Edits to a nanobody against a DUF1858 domain-containing protein

The target was a DUF1858 domain-containing protein from Tissierellia.

Target sequence: MKLEKSTKIGELVEKYPEVKNFLKTLSPEYSNLDNPELFAMMKDIATLEMVAIKGGFEFDELKEKLENFINA

Starting nanobody, numbered sequentially rather than by an antibody scheme: QVQLQESGGGLVQPGGSLRLSCAASGFTVGDYDMSWVRQAPGEGREWVSYILKVGDYPYYADSVKGRFTIARDNVKNTLYLLMDSLKSDDTAVYYCARIILFGQLSPGDPQPIVWGQGTQVTVSS

Structure prediction before any mutation:
């Protein structure tokens, strides 16, 4: 799938379930992604832009890390 | 202790306006992401609006975009939802929430979501 700033975390994880655990390896800011109530609420709100901001990444940096993981 | 208390709900006619307030205690509202969520009778919870602590970036569900505005007042430690052009399907109990999707929970503050008690909004013709 194409990763854009507007891509929702829910659609990314639905297609690539391992991404949730991968993100947790990138930053402690992502440690709550395993909470099912929180993720269910946020999966359609949280964009990759929001994920980058919260983890302290530039968007293109985060995009590259995700693409490398998905295509490995 | 961390608490949220909503107020400002009521009965309004279609096309009307309301301002909901969410008074926070035990934490500073500007230090967290905050959200409004609603639940209509017999329905699940539906997110309405979300505001990032960083830059006060607001997000809205498509069903309310252009009609609702989320705002916060760090002096009063209060989150607001300004609702304009209300429709009958906006009828619901509205909850505010403090959200820690991103970030680490602390032993003294272990809840990833803190909910308020809710305020009823009824839009009736």

Every structure and outcome here reflects a computed view of the interface, not a laboratory measurement.

The first candidate made the edit L101F in the binder's CDR3, where leucine had rested against target L33, L38 and M42. With L101F, predicted affinity rose. Phenylalanine kept those partners and also reached target F39, so its larger ring probably filled this hydrophobic pocket more completely. This candidate became the parent.

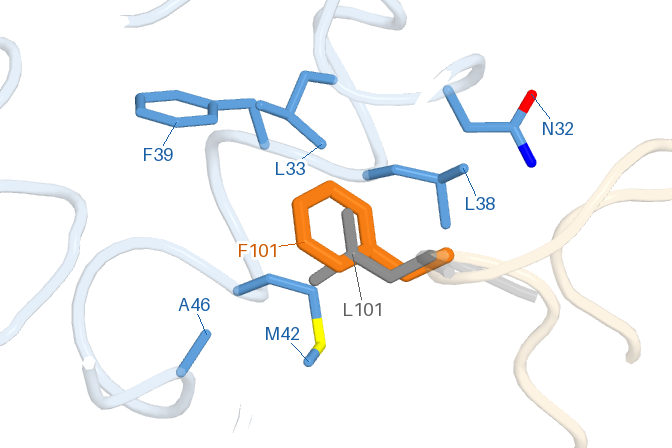
L101F beside target L33, L38, F39 and M42, with the old side chain gray, the new one orange and target residues blue. Only one of the repeated predictions is pictured each time, with dashes for its possible hydrogen bonds; the text counts only contacts that most of the models share.

The next candidate combined Y57N, F101W and I113N. Binder Y57 had grazed target E49, F101 had occupied the pocket, and I113 had lain against target E37 and L38. The model indicated impaired binding. W101 kept the pocket contacts, reached target A46 and hydrogen-bonded to the backbone of target N32, but N57 only brushed target I53, N113 had no steady partner, and binder G103 lost a hydrogen bond to target E29. Losing the isoleucine's packing may have mattered, though no edit was isolated.

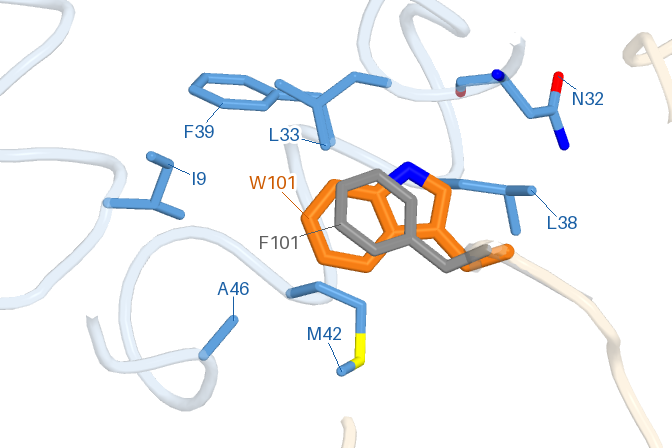
F101W among target N32, L33, L38, F39, M42 and A46.

Q104V replaced a CDR3 glutamine in light contact with target P28 and S31. It produced essentially unaltered predicted binding, and was not kept. Valine skimmed the same residues, suggesting that this side chain contributed little.

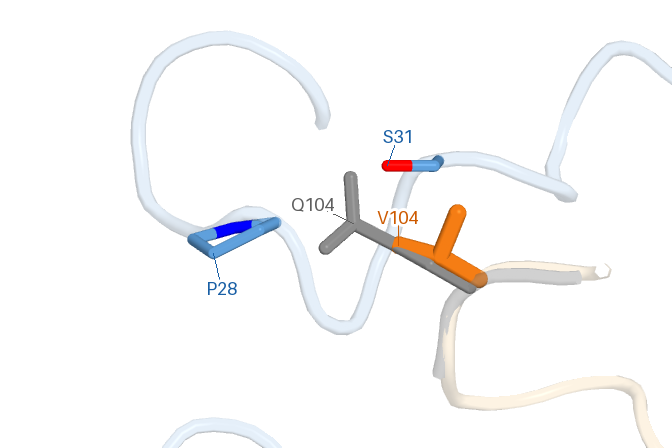
Q104V near target P28 and S31.

G103R changed a CDR3 glycine whose backbone had hydrogen-bonded to target E29 and N32. Once it was made, the modelled interaction was undermined. Arginine retained the bond to N32, but lost those to E29 and formed no salt bridge in return. Glycine may have allowed a backbone shape or close approach that a side chain hindered.

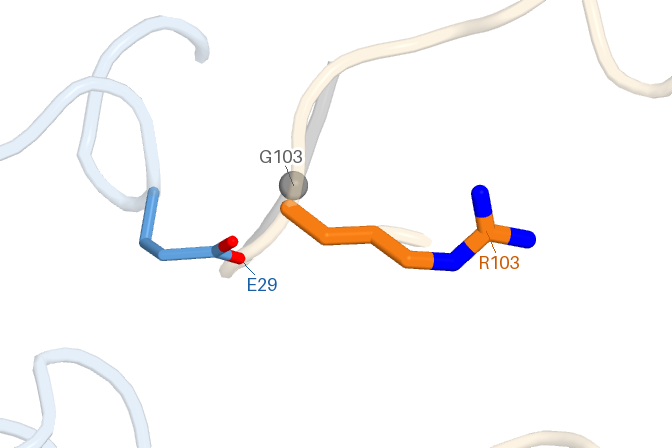
G103R beside target E29.

D33E, L52V and P112F came together. In CDR1, D33 had formed a salt bridge with target K54; in CDR2, L52 had met target M50; in CDR3, P112 had met target L38. The set was neutral for predicted binding, so the parent stayed. E33 kept the bridge, V52 drew back from M50, and F112 added target N32. Binder I99 also gained target M42, and the F101 backbone bonded to N32. Gains and losses may have cancelled.

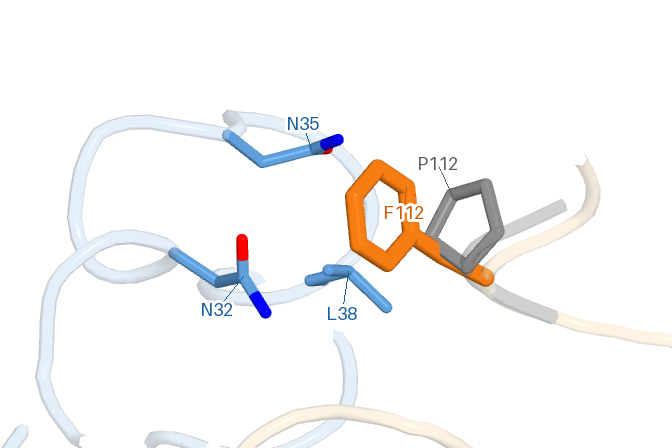
P112F near target N32, N35 and L38.

Y50W enlarged a CDR2 tyrosine that had lain across target M42, I45 and M50. With this edit, computed affinity fell. Tryptophan lost I45, and nearby contacts rearranged: binder W47 and I113 gained target methionines, while L52 left target M50, I99 left M41 and I113 left E37. The bulkier ring seemed to shift the binder's seating.

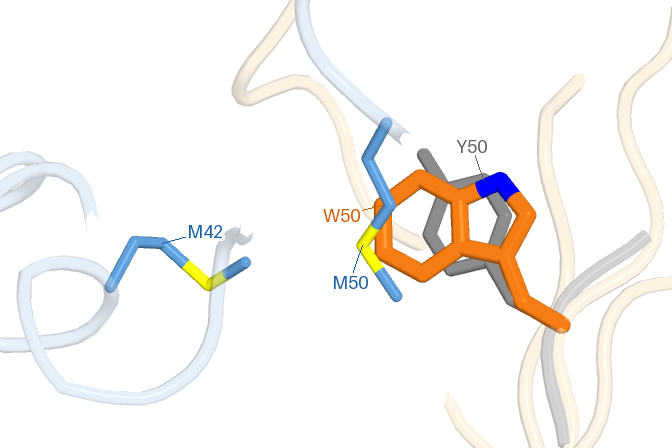
Y50W with target M42 and M50, the old binder laid onto the new pose.

F101V shortened the side chain that had touched target L33, L38, F39 and M42. The prediction was impaired binding. Valine reached only L38 and M42, consistent with a pocket that needed length as well as hydrophobicity.

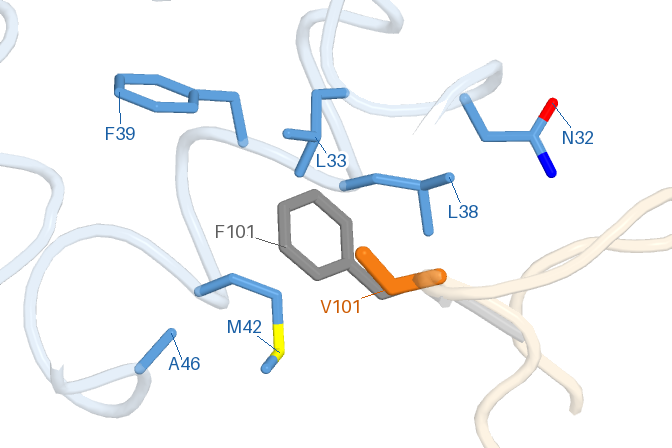
F101V among target L33, L38, F39 and M42.

L105F altered a CDR3 leucine that had just reached target N32. The result was much the same predicted binding, and the edit was dropped. Phenylalanine sat more fully against N32, and binder I99 gained target M42, but a ring against a polar side chain probably offered little.

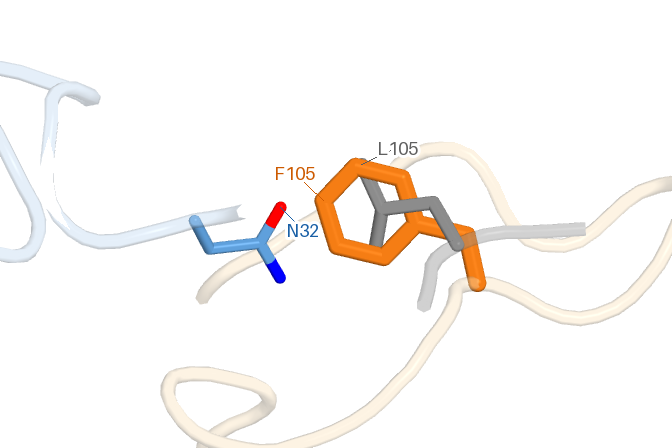
L105F beside target N32.

F102Y added a hydroxyl to a CDR3 ring nestled among target Y30, M50, V51 and K54. Once it was added, the predicted interaction weakened. Tyrosine lost V51, although framework W47 gained target D44. The hydroxyl was probably hard to accommodate in a largely nonpolar recess.

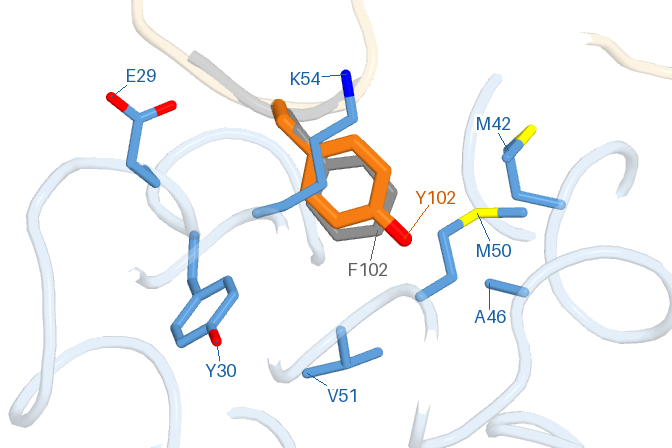
F102Y among target Y30, M50, V51 and K54.

Y59H replaced a CDR2 tyrosine resting on target M50. It was neutral for modelled binding and was not adopted. Histidine still covered M50, so a smaller ring apparently sufficed. Elsewhere, binder I99 and F102 gained target M42 and A46 respectively, while G103 lost a bond to target E29.

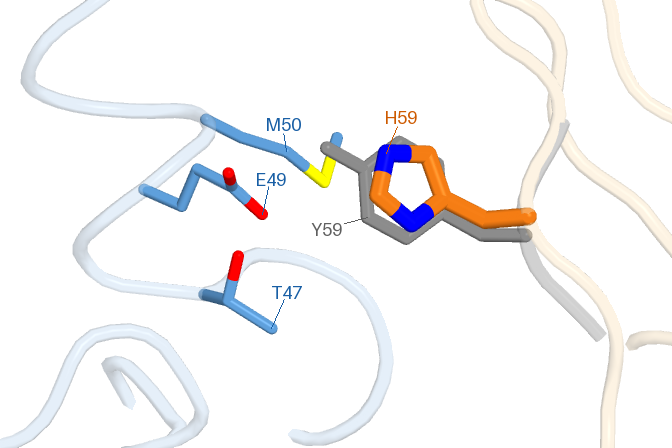
Y59H near target T47, E49 and M50.

Another candidate combined K53R, F101P and F102E. Binder K53, in CDR2, had grazed target K54, while F101 and F102 had filled the pockets around target L38 and V51. With these edits, predicted affinity fell sharply. The model could not place the binder reliably, so no new contacts could be assigned. Exchanging both rings for a backbone-constraining proline and a charge plausibly removed the hydrophobic core.

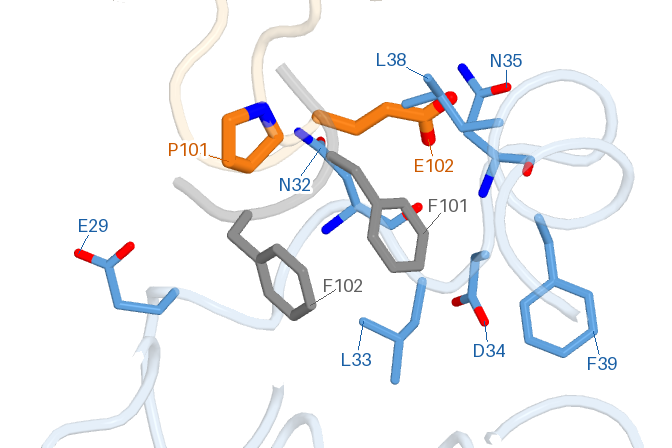
F102E and F101P laid onto the earlier design's pose, near target E29, N32, L33, L38 and F39.

Y50V shrank the binder tyrosine that had spanned target M42, I45 and M50. The model reported impaired binding. Valine only skimmed that patch. Binder W47 gained contacts with target M41 and M42, but I99 lost M41 and G103 lost bonds to target E29 and N32. Taken with Y50W, this suggested that tyrosine's size helped seat the binder.

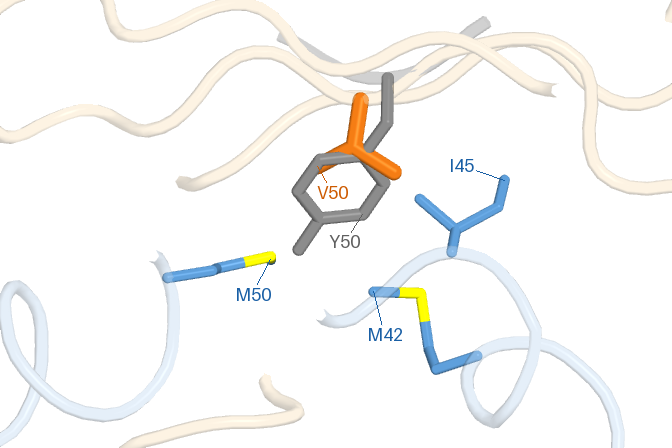
Y50V facing target M42, I45 and M50.

F101G, Q104D and P107D all lay in CDR3. F101 had filled its pocket, Q104 had brushed target P28 and S31, and P107 had lacked a steady partner. Together they produced weaker predicted binding. G101 offered only a backbone bond to target N32, D104 grazed target E29, and D107 remained unengaged. Binder F102 spread onto target L33, M42 and A46, while G103 lost hydrogen bonds and P112 left target L38. Removing the ring was a likely contributor, given F101V.

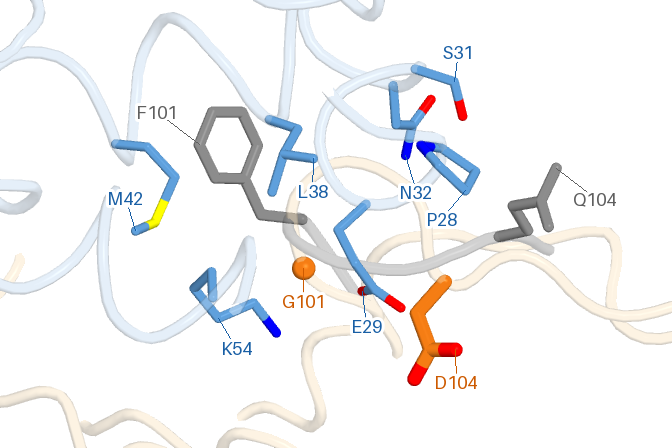
F101G and Q104D near target P28, E29, S31, N32, L38 and M42.

Y50W was then combined with I99L and G103L. Binder Y50 had covered target M42, I45 and M50, I99 in CDR3 had touched target M41, and G103 had bonded to target E29 and N32. Once these edits were made, the computed interaction was severely undermined. No dependable arrangement emerged. Y50W and another replacement of G103 had each hurt alone, so such effects may have compounded.

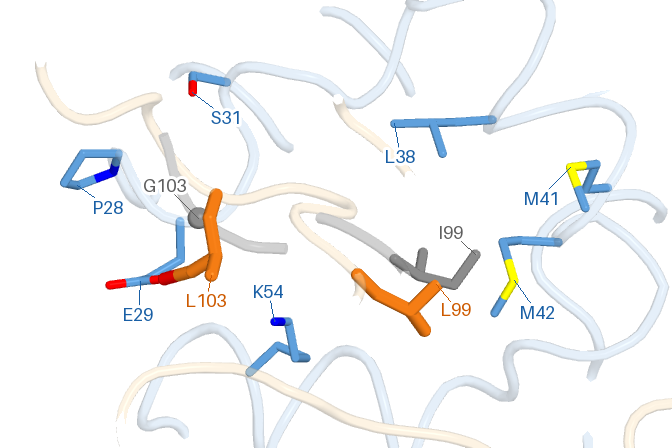
G103L and I99L near target E29, S31, M41 and M42.

Y50F, F101I and G103W changed the binder's tyrosine over target I45, its ring beside target F39 and its glycine bonded to target E29. The combination was strongly unfavorable for predicted binding. The binder's position was too uncertain for contacts to explain why. Bulk at position 103 was a reasonable suspect, but the effect of Y50F alone remained unknown.

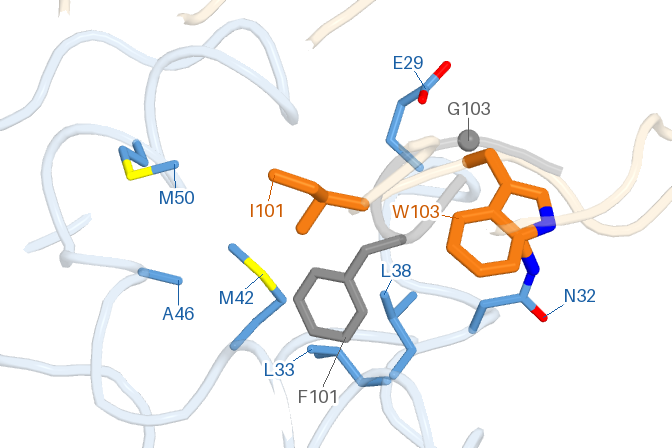
G103W and F101I near target E29, N32, L33, L38 and M42.

K53D, Y57K and F101M came next. In CDR2, K53 had grazed target K54 and Y57 had grazed target E49, while F101 had touched target L33, L38, F39 and M42. With these edits, predicted affinity rose, and the candidate became the parent. D53 formed a salt bridge with K54, K57 lay against E49 and formed another, and M101 preserved the pocket contacts. Matching the target's charges was the likely benefit, since an acid replaced a lysine that had faced another lysine.

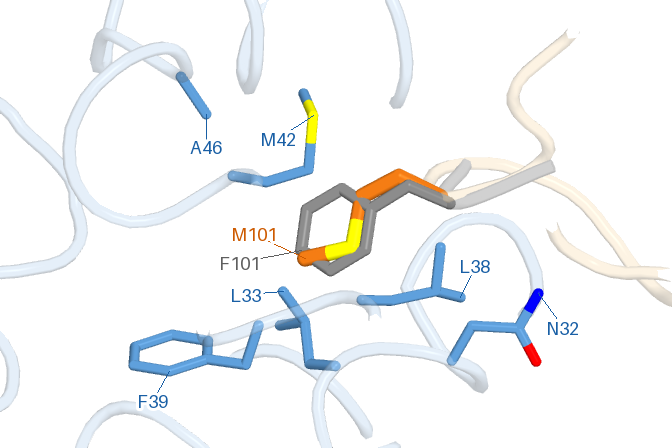
F101M among target L33, L38, F39 and M42.

M101F restored phenylalanine where methionine had touched target L33, L38, F39 and M42. The model indicated improved binding, and the edit was kept. The ring took a different site, against target M42, A46, M50, V51 and K54. Binder F102 left M50 and V51 for the pocket of target L33, L38 and F39, and made backbone hydrogen bonds with target S31 and N32, while binder I100 lost its bond to N32. The two positions had largely traded pockets, so the gain probably reflected a rearranged loop.

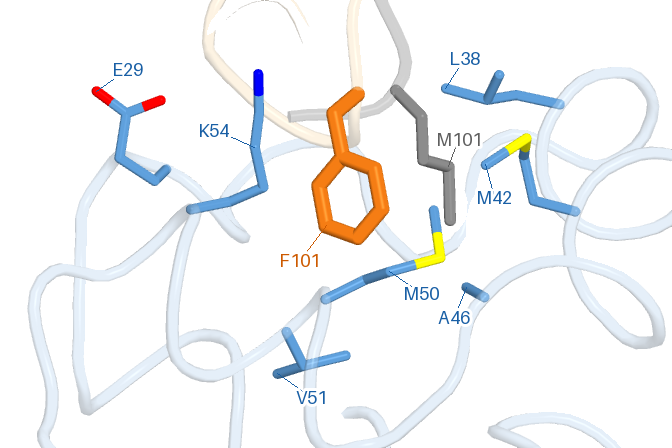
M101F among target M42, A46, M50, V51 and K54.

That candidate was the best overall, with predicted binding far better than the start and a confidently modelled interface. It carried K53D, Y57K and L101F. Only the CDR2 pair separated it from the first candidate, which supported their joint value without distinguishing between them.

Final sequence: QVQLQESGGGLVQPGGSLRLSCAASGFTVGDYDMSWVRQAPGEGREWVSYILDVGDKPYYADSVKGRFTIARDNVKNTLYLLMDSLKSDDTAVYYCARIIFFGQLSPGDPQPIVWGQGTQVTVSS

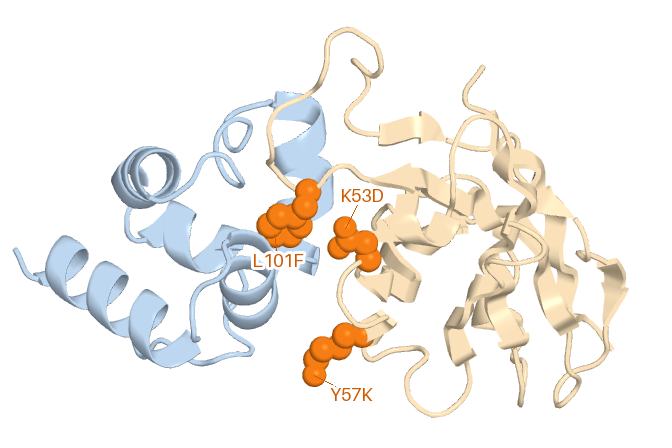
The final complex, with the target pale blue, the binder pale orange and side chains that differ from the start as orange spheres.

Against this target, the predictions favored phenylalanines at binder positions 101 and 102, filling the neighboring hydrophobic pockets around target L38 and V51. They favored tyrosine at 50 over target M42, I45 and M50, and glycine at 103 against the backbone of target E29. Around this core they favored complementary charges, with binder D33 and D53 facing target K54 and binder K57 facing target E49. Binder W47, I99, I113 and W115 supplied further nonpolar contact, though none was tested alone, and the single edits at 59, 104 and 105 made little difference. The changes to avoid, by these predictions, were a small residue at 101, added polarity at 102, a much larger or smaller residue at 50, and a bulky side chain at 103.